Engineer: The target is a bacterial antitoxin, possibly just one domain of it: MDKSLKRITINPEICNGKPIIRGMRITVSTILEYLAAGETTENILEAYPTLEKEDILACLEFAKKIADKSILDYDLKAS

The starting antibody Fv, numbered sequentially along its heavy (HC) and light (LC) chains, is: VH: QVQLQQSGAELVKPGASVKISCKASGVTETFSTWNWVKQRPGKGLEWIGQIYTVSGKINYNGKFKGKATLTADKSSSTAYMQLSSLSSEDSAVYFCARKGPPRKDTLDDYWGQGTSVTVSS VL: DIQMTQTTSSLSASLGDRVTISCRASQDIQKFLNWYQQKPDGTVKLLIYYASRLNSGVPSRFSGSGSGTDYSLTISNLEQEDIATYFCQQDDGETSTFGGGTKLEIK

Predicted starting complex, target first:
């Protein structure tokens, strides 16, 4: 499970330092945008031939870990 | 058939603002990005920014942050770009384009006819 | 920011010729490279995406190649309708940059 998150890296010279997949110019945000819009895994893998299924699962695990974060960890009391 | 229709030519004074519209008709897919492109007379194409139709995420070319403001109205399939604090360097043709997700053998990419903006004193 | 360079600003060729237009990125763009055609009337059309994928409806005499920082567009069997300016574009879904363009004329 945590091995899939090792696929997600940050390089300040690639995609403005946003989370990317295995050093590629493909952001986690882009994959999540497509999934949220209803693109199928098969279409994504055909569009991005350097991706594999485990990369897409890693993007989802990344999003899940963010969703598990407590709002109190974020300290939003000013609202 | 998808068509993008842009608002008409603008003649404006320095320091003013202008808002260009781009309306899509015949659209059958729901996911895409609106893109805006500048072309000065006799020059090449310059990407201004994009807005995603589903999430509303916006990416700007850093050169145009503070100059261009992108918005979209999902219910009318219309995108807007406002240009502020206009100067002579903003005189150009501005294109909108609507780009679908890449697929194995196609990438839907539709362009408007362009909107001429002329800034003169 | 990624810069895209098309060193040839204009190119003259004969009908039936094979021409190649070059584009260089300031860093590795991993084939996230498109080719656009702009006709003299200003209309813009996507020809090639992901460096080498021919877009639907584009004639097969157009082809793209390259990787890393160096890319090219090839037009085989040049036709009158190919009079246009050709732009490369890097586009990774976060940022985008156009090359300066290469104007193709038929002599």
């Amino acid at each position: 499970m945590d091995k899939s998150l090792k696929r997600i890296t940050i390089n300040p010279e690639i995609c403005n330092g946003k989370p990317i997949i295995r050093g590629m110019r493909i952001t986690v945000s882009t994959i999540l945008e497509y999934l949220a819009a209803g693109e199928t895994t098969e279409n994504i893998l055909e569009a991005y031939p350097t991706l594999e299924k485990e990369d897409i699962l890693a993007c989802l695990e990344f999003a899940k870990k963010i969703a598990d974060k407590s709002i109190l960890d974020y300290d939003l009391k000013a609202s | 058939q998808v068509q993008l229709q842009q608002s008409g030519a603008e003649l404006v004074k320095p320091g003013a603002s202008v808002k260009i519209s781009c309306k899509a008709s015949g659209v059958t897919e729901t996911f895409s990005t609106w893109n805006w492109v500048k072309q000065r007379p006799g020059k090449g194409l310059e990407w201004i920014g994009q807005i995603y139709t589903v999430s509303g995420k916006i990416n700007y070319n850093g050169k145009f942050k503070g100059k261009a403001t992108l918005t979209a109205d999902k219910s009318s399939s219309t995108a807007y770009m406002q240009l502020s604090s206009l100067s002579s360097e903003d005189s150009a043709v501005y294109f909108c384009a609507r780009k679908g997700p890449p697929r194995k053998d196609t990438l839907d990419d539709y362009w408007g006819q362009g909107t001429s903006v002329t800034v003169s004193s | 920011d990624i810069q895209m360079t098309q060193t040839t600003s204009s190119l003259s060729a004969s009908l039936g010729d094979r021409v190649t237009i070059s584009c260089r990125a300031s860093q590795d763009i991993q084939k996230f490279l498109n080719w656009y055609q702009q006709k003299p009337d200003g209309t813009v059309k996507l020809l090639i995406y992901y460096a080498s994928r021919l877009n639907s409806g584009v004639p097969s005499r157009f082809s793209g190649s390259g990787s890393g920082t160096d890319y090219s567009l090839t037009i085989s069997n040049l036709e009158q309708e190919d009079i246009a300016t050709y732009f490369c574009q890097q586009d990774d879904g976060e940022t985008s940059t156009f090359g300066g363009g290469t104007k193709l004329e038929i002599k």

Analyst: All structures and effects of changes here are inferred from computed predictions, not measured.

Engineer: What happens with HC N59D and HC R103K?

Analyst: Computed binding goes down sharply. In CDR-H3, HC R103 forms a salt bridge with target E39, whereas lysine only grazes target A47 despite keeping the charge. HC position 59 brushes target K18 either way. The lost bridge is a plausible cause, though the two changes aren't separated. The starting design remains the incumbent.

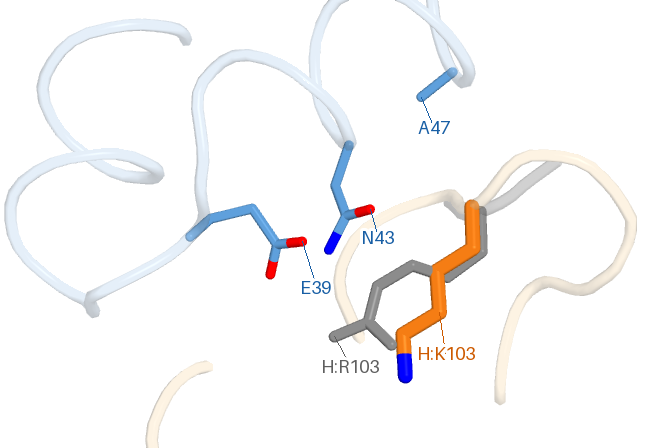
HC R103K is shown with the old side chain gray, the new one orange, and target E39, N43 and A47 blue. The close-ups each come from a single predicted structure, whose polar contacts are dashed; the discussion ignores those that don't recur across predictions.

Engineer: How about HC T53M with HC K57Y?

Analyst: The pair is expected to help, and this variant becomes the incumbent. In CDR-H2, HC K57 hydrogen-bonds to target S29 but sits near the positive target K18. Tyrosine hydrogen-bonds to that lysine instead, probably relieving repulsion. HC M53 only skims target E33, while the backbones of HC V54 and S55 gain hydrogen bonds to that glutamate. Neither change can take sole credit.

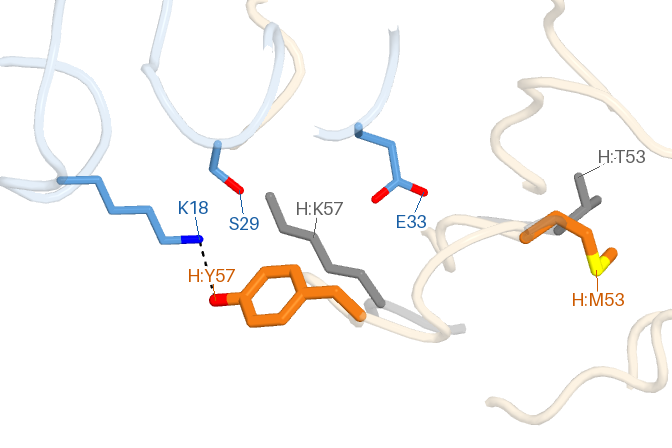
HC K57Y and HC T53M appear with target K18, S29 and E33.

Engineer: What does LC R53G do?

Analyst: It is predicted to be very damaging, so arginine stays. This CDR-L2 residue hydrogen-bonds to the backbone of target E46 and A47, and glycine has no side chain to reach them. Neighbouring LC Y50 also loses its packing against target P49, suggesting that the arginine steadies this part of the interface.

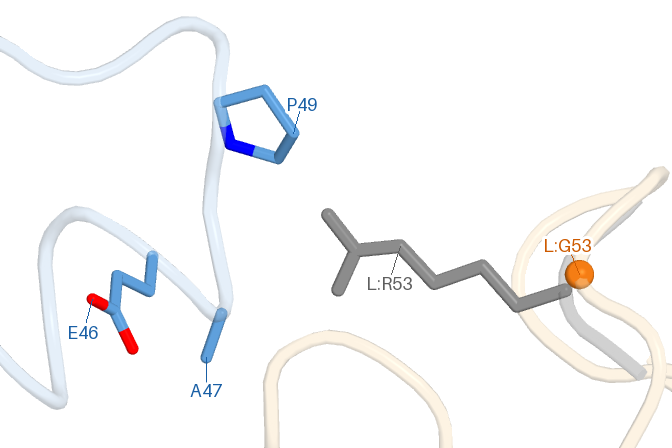
LC R53G is drawn with target E46, A47 and P49.

Engineer: And HC F31Y, in CDR-H1?

Analyst: That is predicted to be tolerated, with no real gain. Phenylalanine lies against E33, Y34 and A37 on a target helix. Tyrosine still rests on target E33 and Y34, so the shared ring seems to do the work. The incumbent keeps phenylalanine.

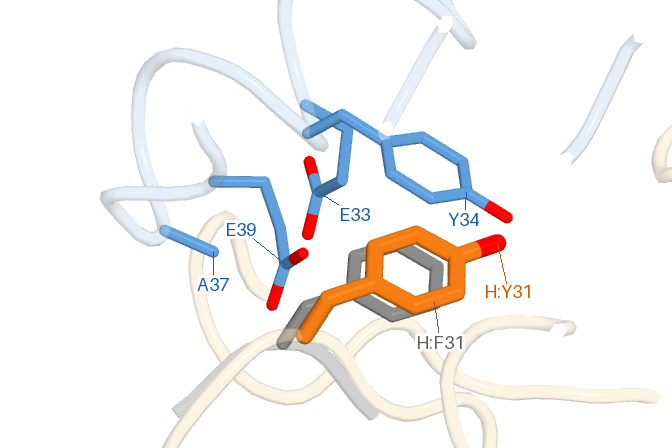
HC F31Y is shown beside target E33, Y34, A37 and E39.

Engineer: What about HC F31I?

Analyst: It is expected to hurt and is dropped. Isoleucine still meets target Y34 and A37 but loses E33, and HC V54 comes away from target E33 and A37. A branched aliphatic side chain may cover this helix less well than a flat ring.

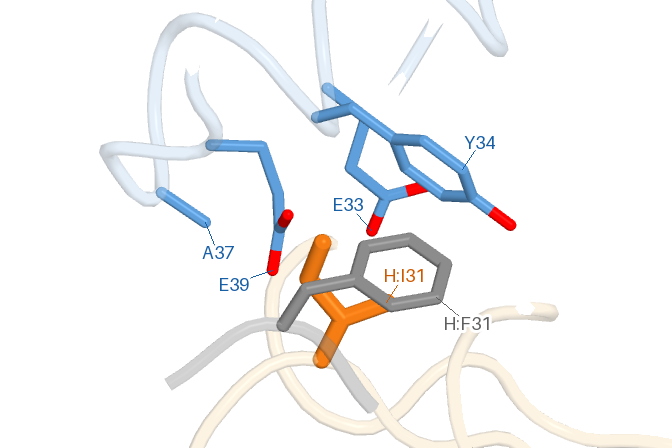
HC F31I appears with target E33, Y34, A37 and E39.

Engineer: How do HC S55T and HC P102G fare together?

Analyst: They are predicted to be very harmful, and neither is kept. HC P102 nestles against target Y34 and A47, which glycine merely grazes. Threonine at HC position 55 keeps a side-chain hydrogen bond to target E33 but loses the backbone one. Replacing rigid proline with glycine may loosen CDR-H3, although either change could be responsible.

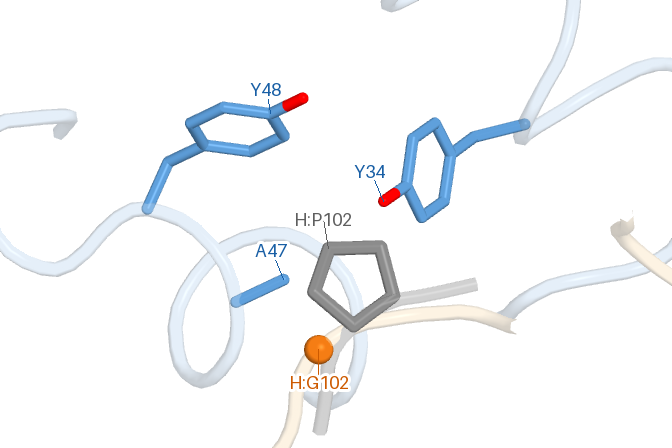
HC P102G is drawn with target Y34, A47 and Y48.

Engineer: What comes of HC T30I with HC R103T?

Analyst: Computed binding goes down steeply, and the incumbent stands. Beforehand, HC T30 has only a glancing contact with target A37, while HC R103 bridges to target E39. The variant cannot be placed reliably on the target, so its contacts are unknown. Threonine cannot form a salt bridge, which may contribute.

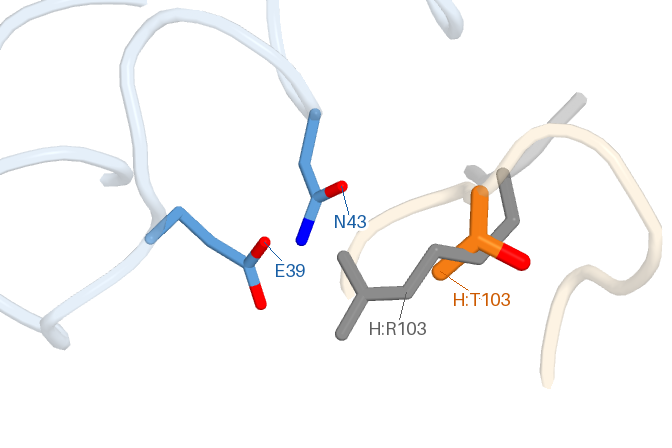
HC R103T is shown with target E39 and N43.

Engineer: And HC P101N with LC Q30Y?

Analyst: This variant is predicted to be damaging and is set aside. Like the proline, HC N101 lies against target Y34 and E39, and it adds a hydrogen bond to the latter. In CDR-L1, however, LC Q30 hydrogen-bonds to the backbone of target G23 and R25, whereas tyrosine retains only the packing on target M24. Those losses may outweigh the new bond, but the effects are entangled.

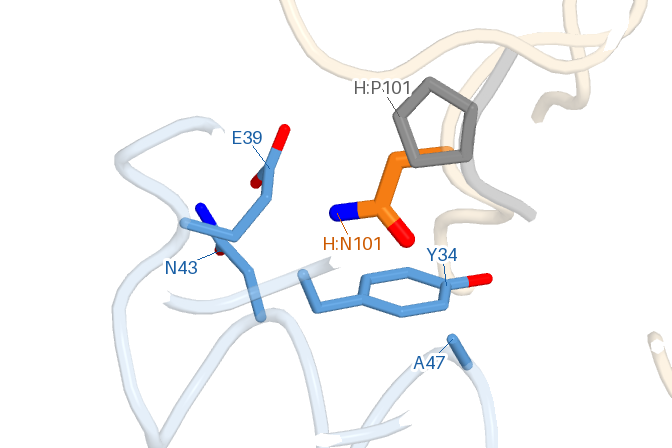
HC P101N appears with target Y34, E39, N43 and A47.

Engineer: What if HC N59D is paired with LC F32N?

Analyst: That is expected to hurt badly, so both are discarded. HC D59 now turns a faint contact with target K18 into a salt bridge. But LC F32 sits against target R25, I26 and Y48, and the small, polar asparagine only brushes the arginine. The likely reading is that an added charge pair cannot make up for the lost aromatic packing.

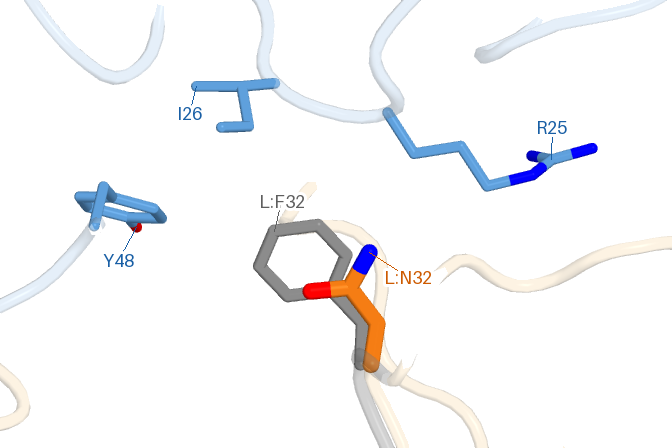
LC F32N is drawn with target R25, I26 and Y48.

Engineer: How does HC S55Y do?

Analyst: It is predicted to be severely damaging, and serine stays. Serine hydrogen-bonds to target E33 through both backbone and side chain. Tyrosine trades those bonds for packing against target E33 and A36, while HC V54 loses its hold on target E33 and A37. This spot seems to suit a small polar residue that lets the backbone approach.

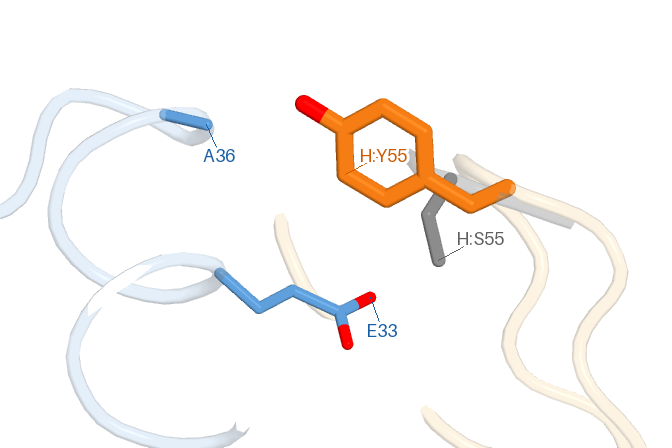
HC S55Y is shown beside target E33 and A36.

Engineer: What about HC F31L with LC T95V?

Analyst: Computed binding goes down a long way, and neither is carried forward. Leucine meets target E33, Y34 and A37 as phenylalanine does, and LC position 95 only skims target N16 either way. HC V54 loses contact with target E33 and A37, but the contacts don't readily explain so large a drop.

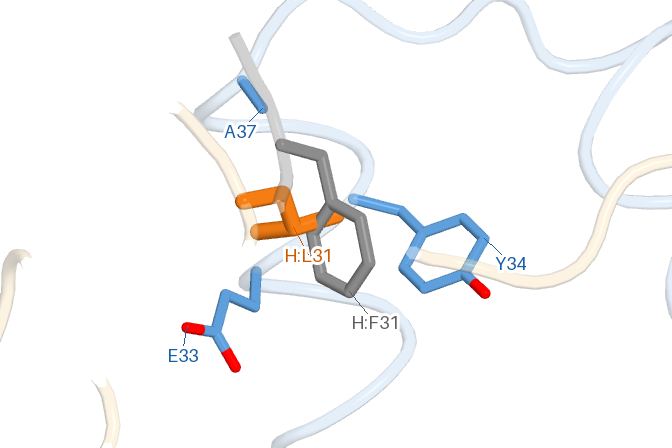
HC F31L appears with target E33, Y34 and A37.

Engineer: And HC R103L?

Analyst: It is predicted to be very harmful, so the incumbent holds. The salt bridge to target E39 disappears, leucine finds no lasting contact, and HC V54 loses target E33. This variant isolates the position. Given the lysine and threonine variants too, it suggests that arginine's reach and guanidinium group matter, beyond charge alone.

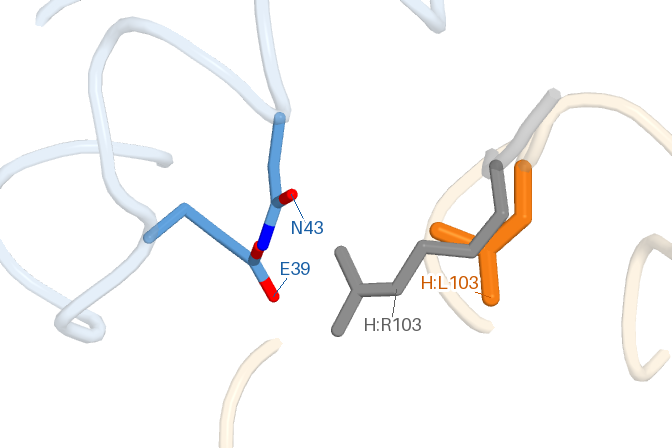
HC R103L is drawn with target E39 and N43.

Engineer: What happens with HC Y52R and HC P101F?

Analyst: The pair is predicted to be advantageous and joins the incumbent. Where HC Y52 simply rests on target E33, arginine forms a salt bridge with it and hydrogen-bonds to target T30. HC F101 keeps proline's contacts with target Y34 and E39 and extends to N43, I44 and A47. Charge pairing and fuller packing could each contribute, apparently outweighing the contacts HC V54 loses with target E33 and A37.

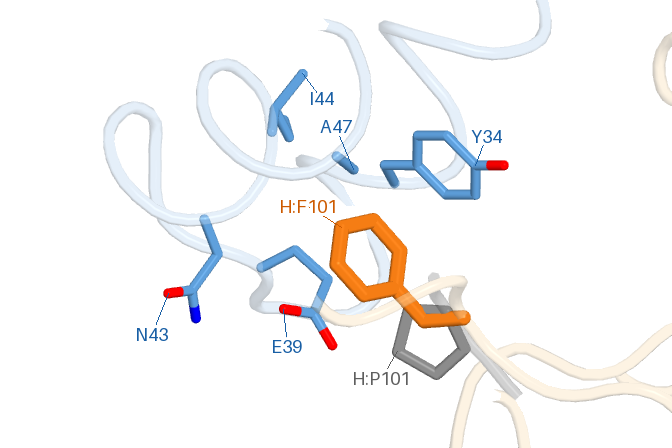
HC P101F is shown with target Y34, E39, N43, I44 and A47.

Engineer: How about HC M53T, which restores the starting residue?

Analyst: Computed binding goes up, making this the incumbent. Methionine has no stable target contact here, and threonine only grazes target E33. Next door, HC R52 gains a hydrogen bond to target S29 and packing on T30, but loses its salt bridge and nears the like-charged target K18. HC Y57 also loses its hydrogen bond to that lysine. These mixed shifts don't clearly explain the gain, which may come from the loop resettling.

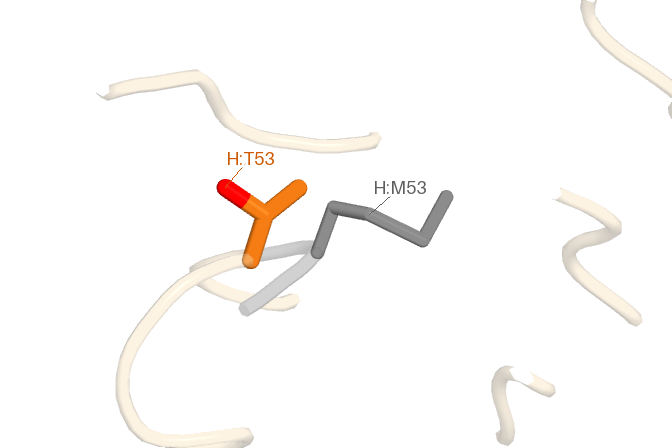
HC M53T is shown with no target residue close enough to draw.

Engineer: What does LC Y50M do?

Analyst: It is predicted to be harmless but no improvement, so tyrosine stays. The ring lies against target P49, while methionine meets target Y48 instead. Elsewhere, HC T30 gains a hydrogen bond to the backbone of target A37, and LC R53 loses its bond to target E46. The exchanges seem to balance.

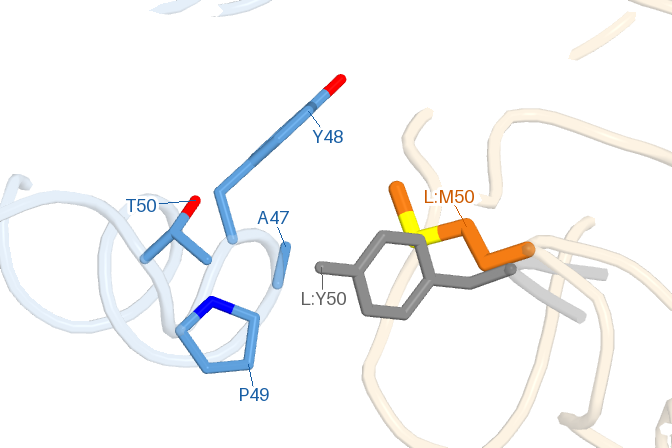
LC Y50M appears with target A47, Y48, P49 and T50.

Engineer: Which design comes out best overall?

Analyst: The one carrying HC Y52R, K57Y and P101F, whose computed binding is far above that of the start: VH: QVQLQQSGAELVKPGASVKISCKASGVTETFSTWNWVKQRPGKGLEWIGQIRTVSGYINYNGKFKGKATLTADKSSSTAYMQLSSLSSEDSAVYFCARKGFPRKDTLDDYWGQGTSVTVSS VL: DIQMTQTTSSLSASLGDRVTISCRASQDIQKFLNWYQQKPDGTVKLLIYYASRLNSGVPSRFSGSGSGTDYSLTISNLEQEDIATYFCQQDDGETSTFGGGTKLEIK

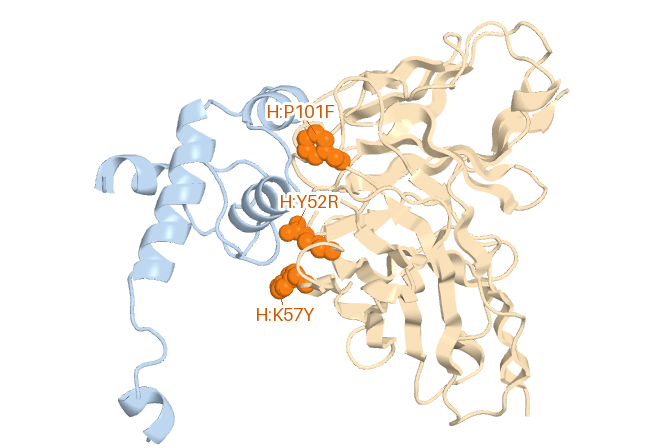
The whole final complex shows the target in pale blue and the binder in pale orange, with side chains that differ from the start as orange spheres.

Engineer: So what does this target want from a binder?

Analyst: Along the target's helices, the predictions favor an aromatic ring at HC position 31, a small hydrogen-bonding serine at HC position 55 facing target E33, and LC R53 reaching the backbone of target E46 and A47. They also favor HC R103 bridging to target E39, and threonine over methionine at HC position 53 in the final setting. HC R52, Y57 and F101 are favored too, though each is supported only as part of a pair.

On the target's loops, the best model has aromatic LC F32, polar LC Q30 and acidic LC D92 around target R25, with acidic LC E94 pairing with target K18.

The predictions argue against replacing HC R103 or LC R53, adding bulk at HC position 55, or making HC position 31 aliphatic. With less certainty, since those changes come in pairs, they also discourage giving up the rigidity of HC P102, the hydrogen bonds of LC Q30 or the ring of LC F32.